# Design review: a minibinder against plant arsenate reductase

The target was arsenate reductase (glutathione/glutaredoxin) from Embryophyta.

Target sequence: MAPSITYITGPQLLSLKSHPNTAIIDVRDDERSSDGHIAGSLHFANATFLNKLPSLVEATKDKDTLVFHCALSQVRGPKCARRFVDYLAAAKDVGVKNVMVLERGYNGWQASGMPVCRCRDDPCKGV

Starting binder sequence: QILLPEKDQYELLVDIAQDVDPEIYKFLKKNGFKKFMEKYSDEKIRELMKKLAEVNPELGEFPYKVIEKNGKLYFKQ

Modelled complex:
């Protein structure tokens, strides 16, 4: 059964970050380098997201929860989350149990003073 | 309702236009938010939001907690 997509808040994501089975997927394009990013997040930019879907599945094969976000989580984040869910359904993949979108995106996360990172690593090695 | 900062309003319009209106997308990237607001009415913003809902109907209720009011964009919650 393909997972439904739910929204979570910054405080909820901060709590989830402590769990090793959660991945955070940043689908922003150029903003990741210019504005910083959520510590520990993976970068799967919207512009190439469909082409990179097999790589995303491989990178997150040991995760049961993925949290997608873009700048505001109004367009790119929810769209990419839907594309991922549809891809899993077509492949009949049952490993991922929760697909979520971060409410208010990176901009909300940053504005609330939540932990951010500006490293150049991809994947980000911050915590 | 929380008024979006100008940067966020710009980013949202760019994101929407990228999906539904290549001409407006190019205009926004070239000229910026202020020139967009000078050239286009709030009706254009409502049109863009309607087009996005038509192309991505499954996103309508969840991802569109943003509302337009008098040409300005707000988070509803």
């Amino acid at each position: 059964m393909a997972p439904s997509i739910t929204y979570i808040t910054g405080p909820q994501l901060l709590s989830l970050k402590s769990h090793p089975n959660t991945a955070i997927i940043d689908v922003r394009d150029d903003e990741r380098s210019s504005d910083g990013h959520i510590a520990g997040s993976l970068h799967f930019a919207n512009a190439t997201f469909l082409n990179k879907l097999p790589s995303l599945v491989e990178a997150t094969k040991d995760k049961d929860t993925l949290v997608f976000h873009c700048a505001l989580s109004q367009v790119r984040g929810p769209k990419c989350a839907r594309r991922f869910v549809d891809y899993l359904a077509a492949a009949k993949d049952v490993g991922v149990k929760n697909v979520m979108v971060l409410e208010r995106g990176y901009n909300g996360w940053q504005a609330s003073g939540m932990p951010v990172c500006r490293c150049r690593d991809d994947p980000c090695k911050g915590v | 309702q929380i008024l979006l900062p100008e940067k966020d309003q710009y980013e949202l319009l760019v994101d929407i236009a990228q999906d539904v209106d290549p001409e407006i997308y190019k205009f926004l990237k070239k000229n910026g938010f202020k020139k967009f607001m000078e050239k286009y009415s709030d009706e254009k913003i409502r049109e863009l939001m309607k087009k996005l809902a038509e192309v991505n109907p499954e996103l309508g209720e969840f991802p569109y907690k943003v509302i337009e009011k008098n040409g300005k964009l707000y988070f509803k919650q």

All structures and binding outcomes below were estimated by computational prediction, and none was measured.

## Round 1: F62->N and V66->I

Binder loop residue F62 lay against target Y7, and V66, in the binder's first strand, met target Q74. With both edited, the prediction was essentially level, and the starting design remained the incumbent. N62 and I66 kept those partners, and N62 added a hydrogen bond to the backbone of target S73, for no evident net benefit.

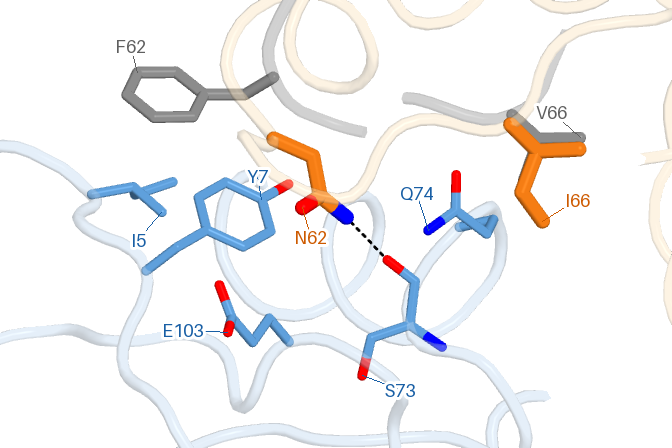
F62->N and V66->I near target Y7, S73 and Q74, with old side chains gray, new ones orange and target residues blue. Here and below, any dashes link polar atoms that lie close in one sampled model; the text counts only contacts that most of the models share.

## Round 2: E11->Y and P63->V

In the binder's first helix, E11 touched target A71 and hydrogen-bonded to target N107, but sat close to the target's acidic E31 and D35. Binder P63 grazed target Y7. The variant came out far behind and was dropped. It could not be placed reliably on the target, so contacts could not show which edit was responsible.

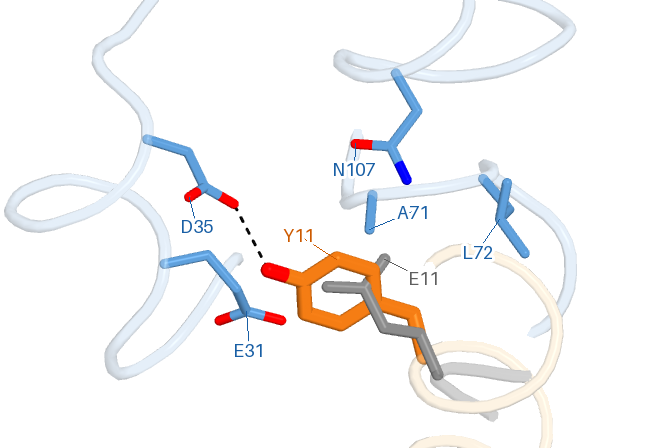
E11->Y with target E31, D35, A71 and N107.

## Round 3: L12->R and F62->Y

Binder L12, also in the first helix, rested against target Q74, while F62 met target Y7. The modelled interface deteriorated sharply, and the incumbent stood. No dependable binding geometry emerged. A long, charged arginine may have fitted poorly in the leucine's place, but its effect could not be separated from the tyrosine's.

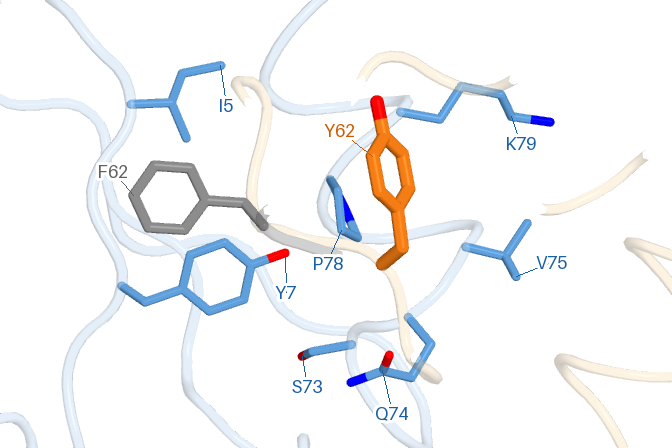
F62->Y, with the variant laid onto the earlier design's pose, near target Y7, S73, Q74 and V75.

## Round 4: E11->Q and F62->G

These edits replaced the binder's acid near target E31 and D35 with a neutral amide, and removed the ring that touched target Y7. The pair came out far ahead in the prediction and became the incumbent.

Binder Q11 only brushed target E31, A71, L72 and R76, and G62 had no lasting contact. Glutamine plausibly relieved charge repulsion while keeping a polar side chain of similar size, and glycine may have let the loop settle differently. Neither edit was tested alone.

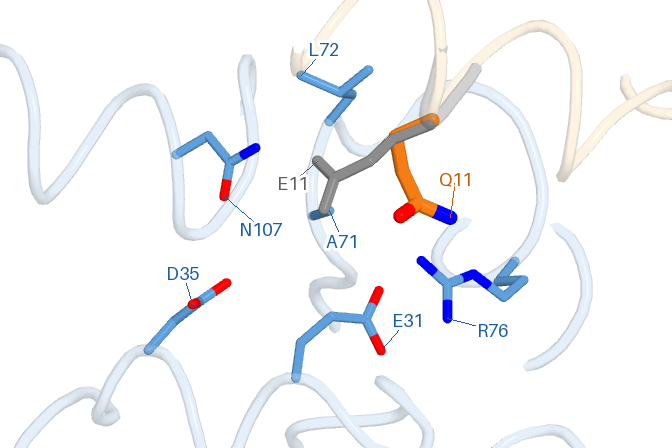
E11->Q among target E31, D35, A71, L72 and R76.

## Round 5: L59->F

In the new incumbent, binder loop residue L59 made only glancing contact with target Y7 and Q74. Phenylalanine improved the modelled interface and was carried forward. Its ring settled against target V75, and the neighbouring binder E58 gained contact with target P78 and R82. The larger hydrophobic side chain probably reached the valine more fully and steadied the loop.

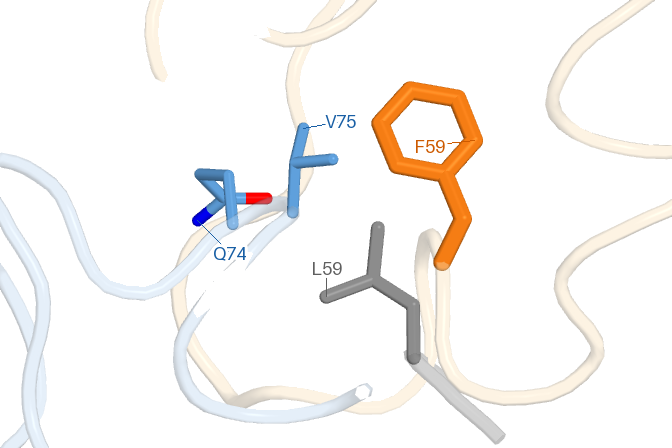
L59->F beside target Q74 and V75, with the old binder laid onto the new pose.

## Round 6: F59->Y and E61->D

Binder F59 leaned on target V75, and E61, in the same loop, skimmed target Y7. The variant fell behind the incumbent and was set aside. Y59 left the valine and only grazed target Q74, while D61 had no steady partner. Contacts gained by binder L12 and F75 did not compensate. The added hydroxyl may have been unwelcome at a nonpolar spot, though the shorter acid could also have contributed.

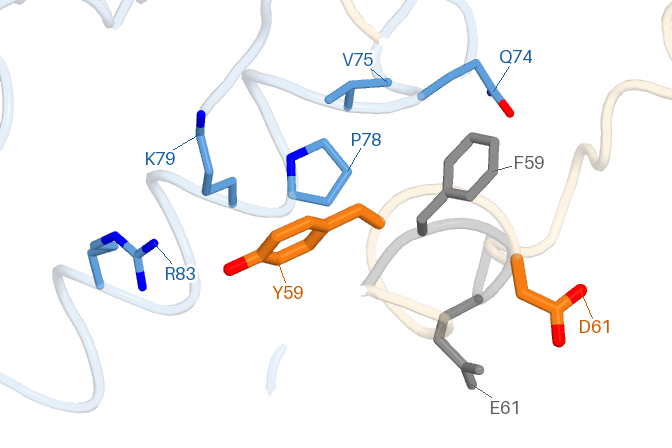
F59->Y and E61->D near target Q74, V75, P78 and K79.

## Round 7: Q11->L and L12->H

In the incumbent's model, binder Q11 hydrogen-bonded to target E31, and L12 touched target L72. The prediction put this pair far behind, and neither edit was kept. The binder's placement was too uncertain to read contacts from. Leucine could not have made the glutamine's hydrogen bond, and histidine made a hydrophobic position more polar, so either might have unsettled the helix's fit.

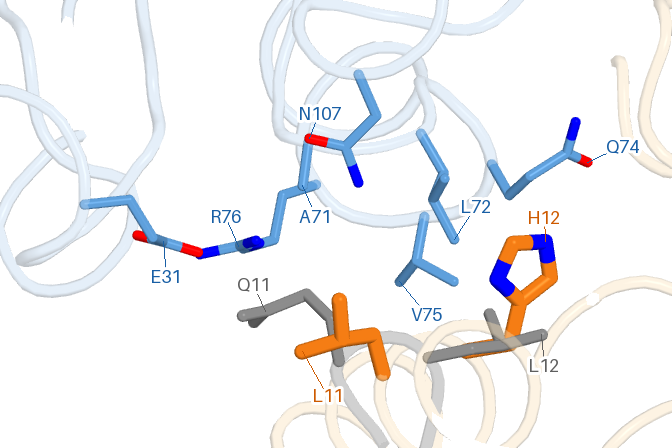
Q11->L and L12->H with target E31, A71, L72 and Q74.

## Round 8: L52->V and P63->V

L52, in the binder's fourth helix, sat against target V75, and binder P63 now lay against target Y7 and E103. The modelled interface deteriorated, leaving the incumbent in place. V52 scarcely reached target V75, and V63 kept only a faint contact with target E103, although binder N56 gained a hydrogen bond to the target's V75 backbone. Looser packing at either edited site was a plausible cause.

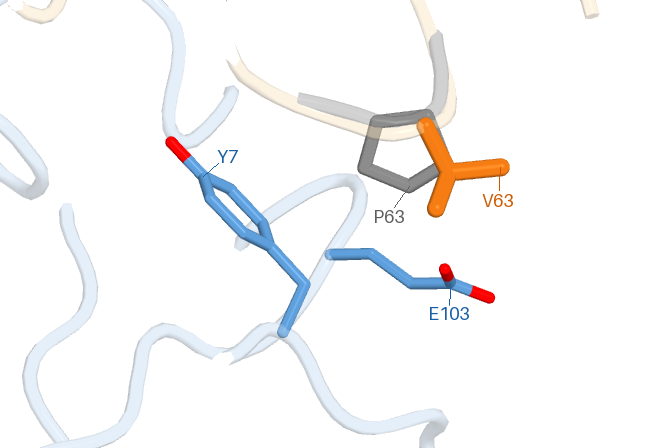
P63->V beside target Y7 and E103.

## Round 9: D8->E

D8, in the binder's first helix, contacted target L72 and hydrogen-bonded to target N107. The longer acid came out behind and was not retained. E8 preserved both interactions and added packing against target N107, so the contacts did not explain the loss.

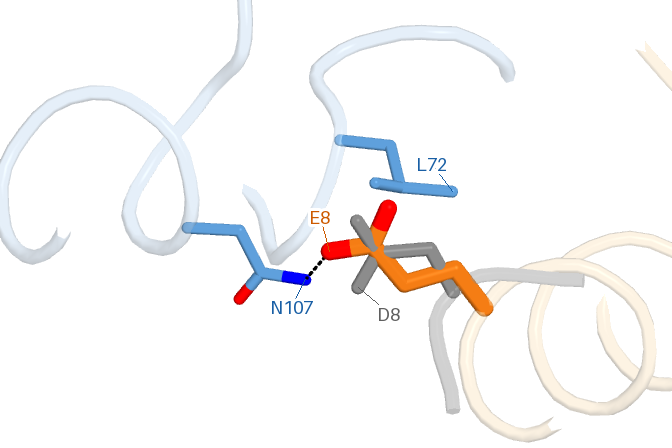
D8->E with target L72 and N107.

## Round 10: P63->W

This edit exchanged the binder proline that met target Y7 and E103 for tryptophan. A large deterioration of the modelled interface followed, and proline stayed. W63 lost target Y7 and merely brushed target E103, while binder L12 picked up target Q74. Proline's compact ring and constrained backbone probably gave a fit that neither tryptophan nor the earlier valine reproduced.

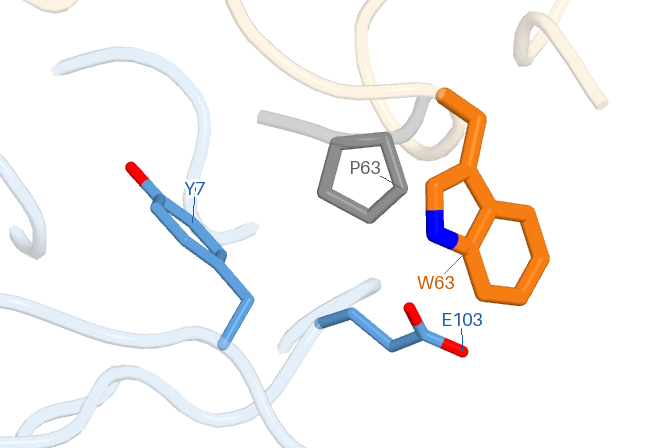
P63->W beside target Y7 and E103.

## Round 11: G62->Q

Binder G62 had only a marginal contact with target Y7. Glutamine came out behind in the prediction, so glycine was kept. Q62 touched target Y7 and Q74 and hydrogen-bonded to the latter's backbone and side chain, and the backbone of binder V66 also bonded to target Q74. However, binder P63 lost target E103. The added side chain may have shifted the loop at a cost greater than the new hydrogen bonds repaid.

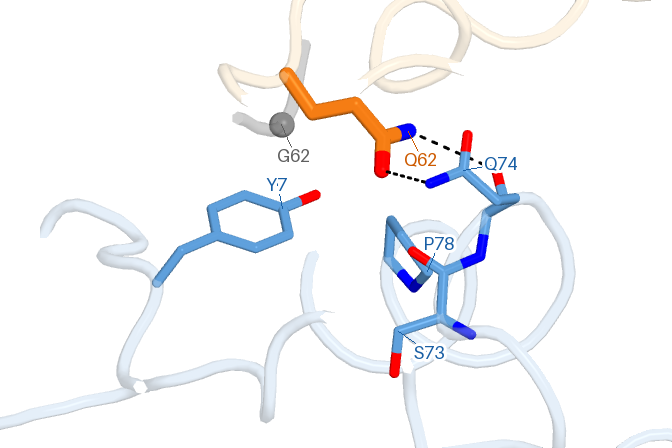
G62->Q among target Y7, S73, Q74 and P78.

## Round 12: Q18->R and L52->A

Q18, in the binder's first helix, lightly touched target D29 and N46, while binder L52 met target V75. The modelled interface deteriorated badly, and both edits were discarded.

R18 put a positive charge near target R76, and A52 had no lasting contact. Binder Y64 lost its interactions with target Q74 and E103, and binder V66 also left target Q74, although binder Q11, L12 and N56 gained contacts. Repulsion and lost hydrophobic packing were both plausible contributors.

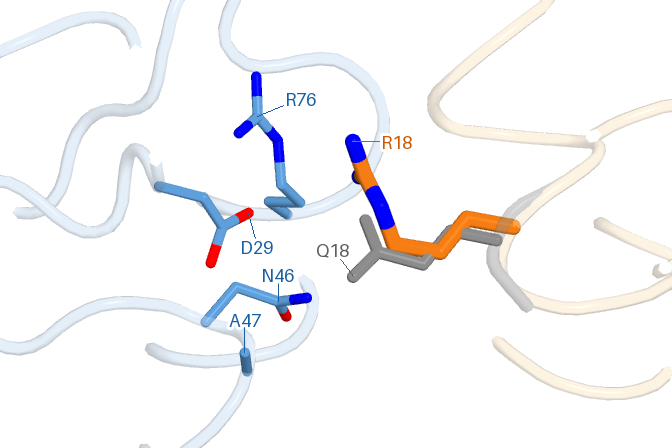
Q18->R near target D29, N46 and R76.

## Round 13: N56->S and F59->M

Binder loop residue N56 skimmed target V75 and K79, and F59 rested on the same valine. This variant finished behind, and the incumbent held. S56 had no steady partner. M59 reached target V75 and K79, but binder E58 lost its contacts with target P78 and R82, including the salt bridge to the arginine. Despite gains at binder L12, V66 and F75, the flexible methionine or the shorter serine may have supported the loop less well.

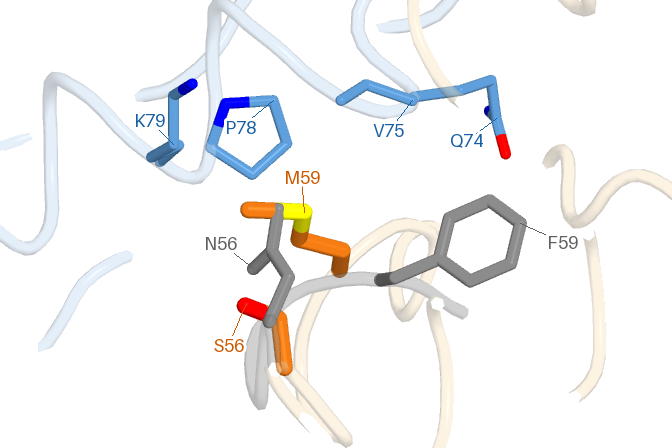
N56->S and F59->M with target Q74, V75, P78 and K79.

## Round 14: F59->E

The binder's aromatic ring against target V75 was replaced by an acid. The variant trailed far behind in the prediction and was dropped. E59 found no stable partner, and binder E58, P63 and F75 lost contact with target P78, E103 and Q74, respectively. A charged group probably suited the nonpolar valine poorly, and the wider losses suggested that phenylalanine helped position other interface residues.

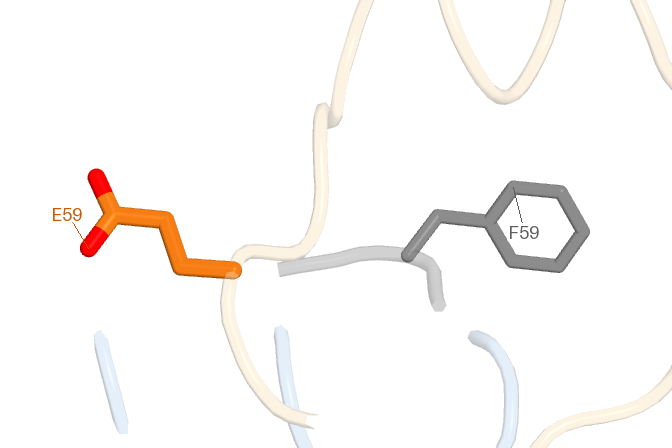
F59->E, with the old binder laid onto the new pose and no target residue close enough to be drawn.

## Round 15: K29->Y and L52->K

K29, in the binder's second helix, grazed target D30, and binder L52 lay against target V75. The modelled interface deteriorated greatly, so the incumbent stood. Y29 made no consistent contact, while K52 sat near the similarly charged target K79. Trading hydrophobic packing for repulsion was a likely cause, though the edits were not separated.

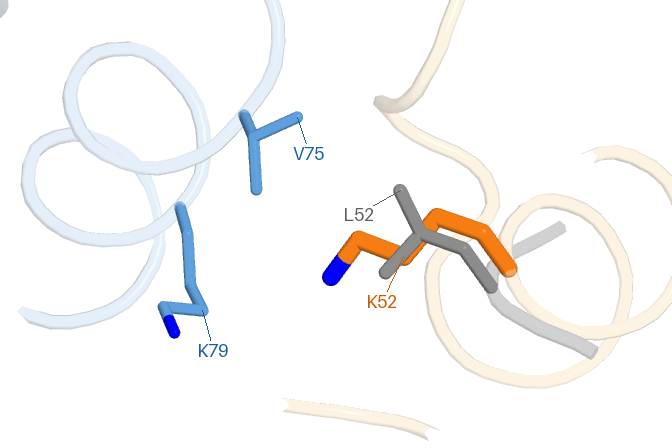
L52->K beside target V75 and K79.

## Round 16: L52->Y

Here the binder leucine facing target V75 was edited alone. Tyrosine came out far behind, and leucine remained. Y52 still lay against target V75, so the contacts offered no clear explanation. Its bulk or its hydroxyl may have been hard to accommodate.

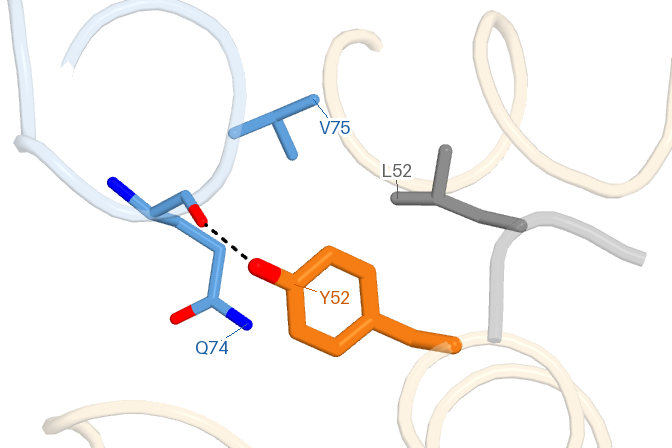
L52->Y with target Q74 and V75.

## Round 17: V66->A and E68->I

In the binder's first strand, V66 touched target Q74, whereas E68 had no regular target contact. The modelled interface improved, and the pair became the incumbent.

A66 only grazed target Q74, and I68 also lacked a steady partner. Elsewhere, binder L12 gained contact with target Q74, and binder N56 and E58 with target K79, while E58 lost its salt bridge to target R82. The benefit may have come indirectly from a small reseating of the binder, and could not be assigned to either edit.

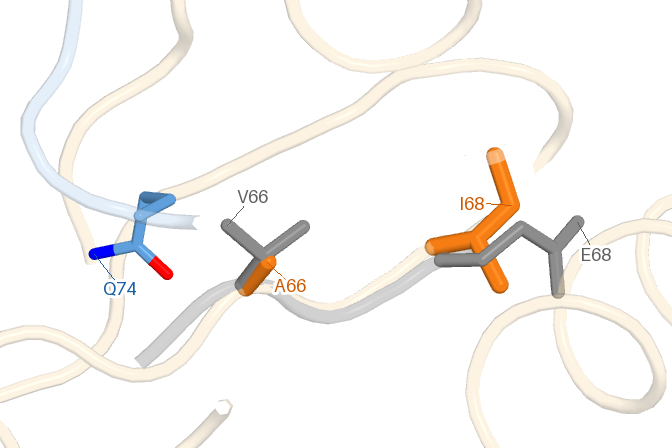
V66->A and E68->I with target Q74.

## The final design and what the predictions favored

The best design came from round 17. It carried E11->Q, L59->F, F62->G, V66->A and E68->I, and came out far ahead of the start with a confidently predicted interface.

Final binder sequence: QILLPEKDQYQLLVDIAQDVDPEIYKFLKKNGFKKFMEKYSDEKIRELMKKLAEVNPEFGEGPYKAIIKNGKLYFKQ

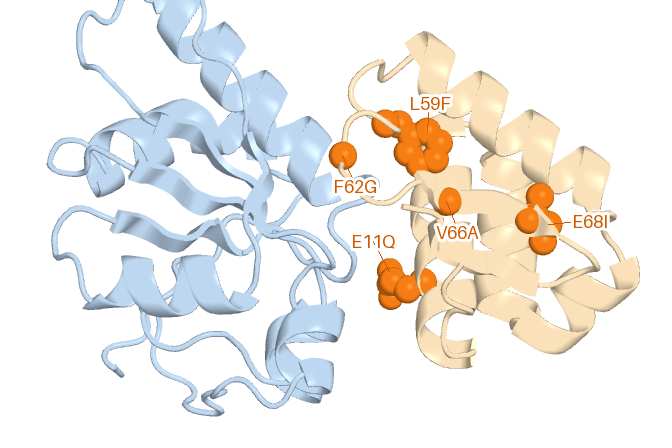
The whole final complex, with the target pale blue, the binder pale orange and side chains that differ from the start as orange spheres.

The predictions favored closely fitted hydrophobic side chains around target Q74 and V75. Binder L52 and F59 met the valine, while binder L12, F59 and F75 met the glutamine, which also hydrogen-bonded to the backbone of binder Y64. Phenylalanine at binder position 59 was the only gain isolated by a single edit. Every variant that replaced binder L52 fell behind, though only tyrosine was tested alone.

Polar contacts surrounded this patch. Binder K7, D15 and D19 formed salt bridges with target D35, R76 and K79, respectively, and binder E58 formed one with target R83, although none of these binder residues was edited. Binder position 8 did better with aspartate than glutamate beside target L72 and N107. The leading designs also had neutral, polar glutamine at binder position 11 near the target's acids, glycine at 62, and proline at 63 against target Y7 and E103.

The predictions argued against an acid at binder position 59, tyrosine at 52, tryptophan at 63 and glutamine at 62, even with its extra hydrogen bonds. On the weaker evidence of paired edits, they also favored keeping leucine at binder position 12, keeping acid off position 11, and avoiding positive charges near target R76 and K79.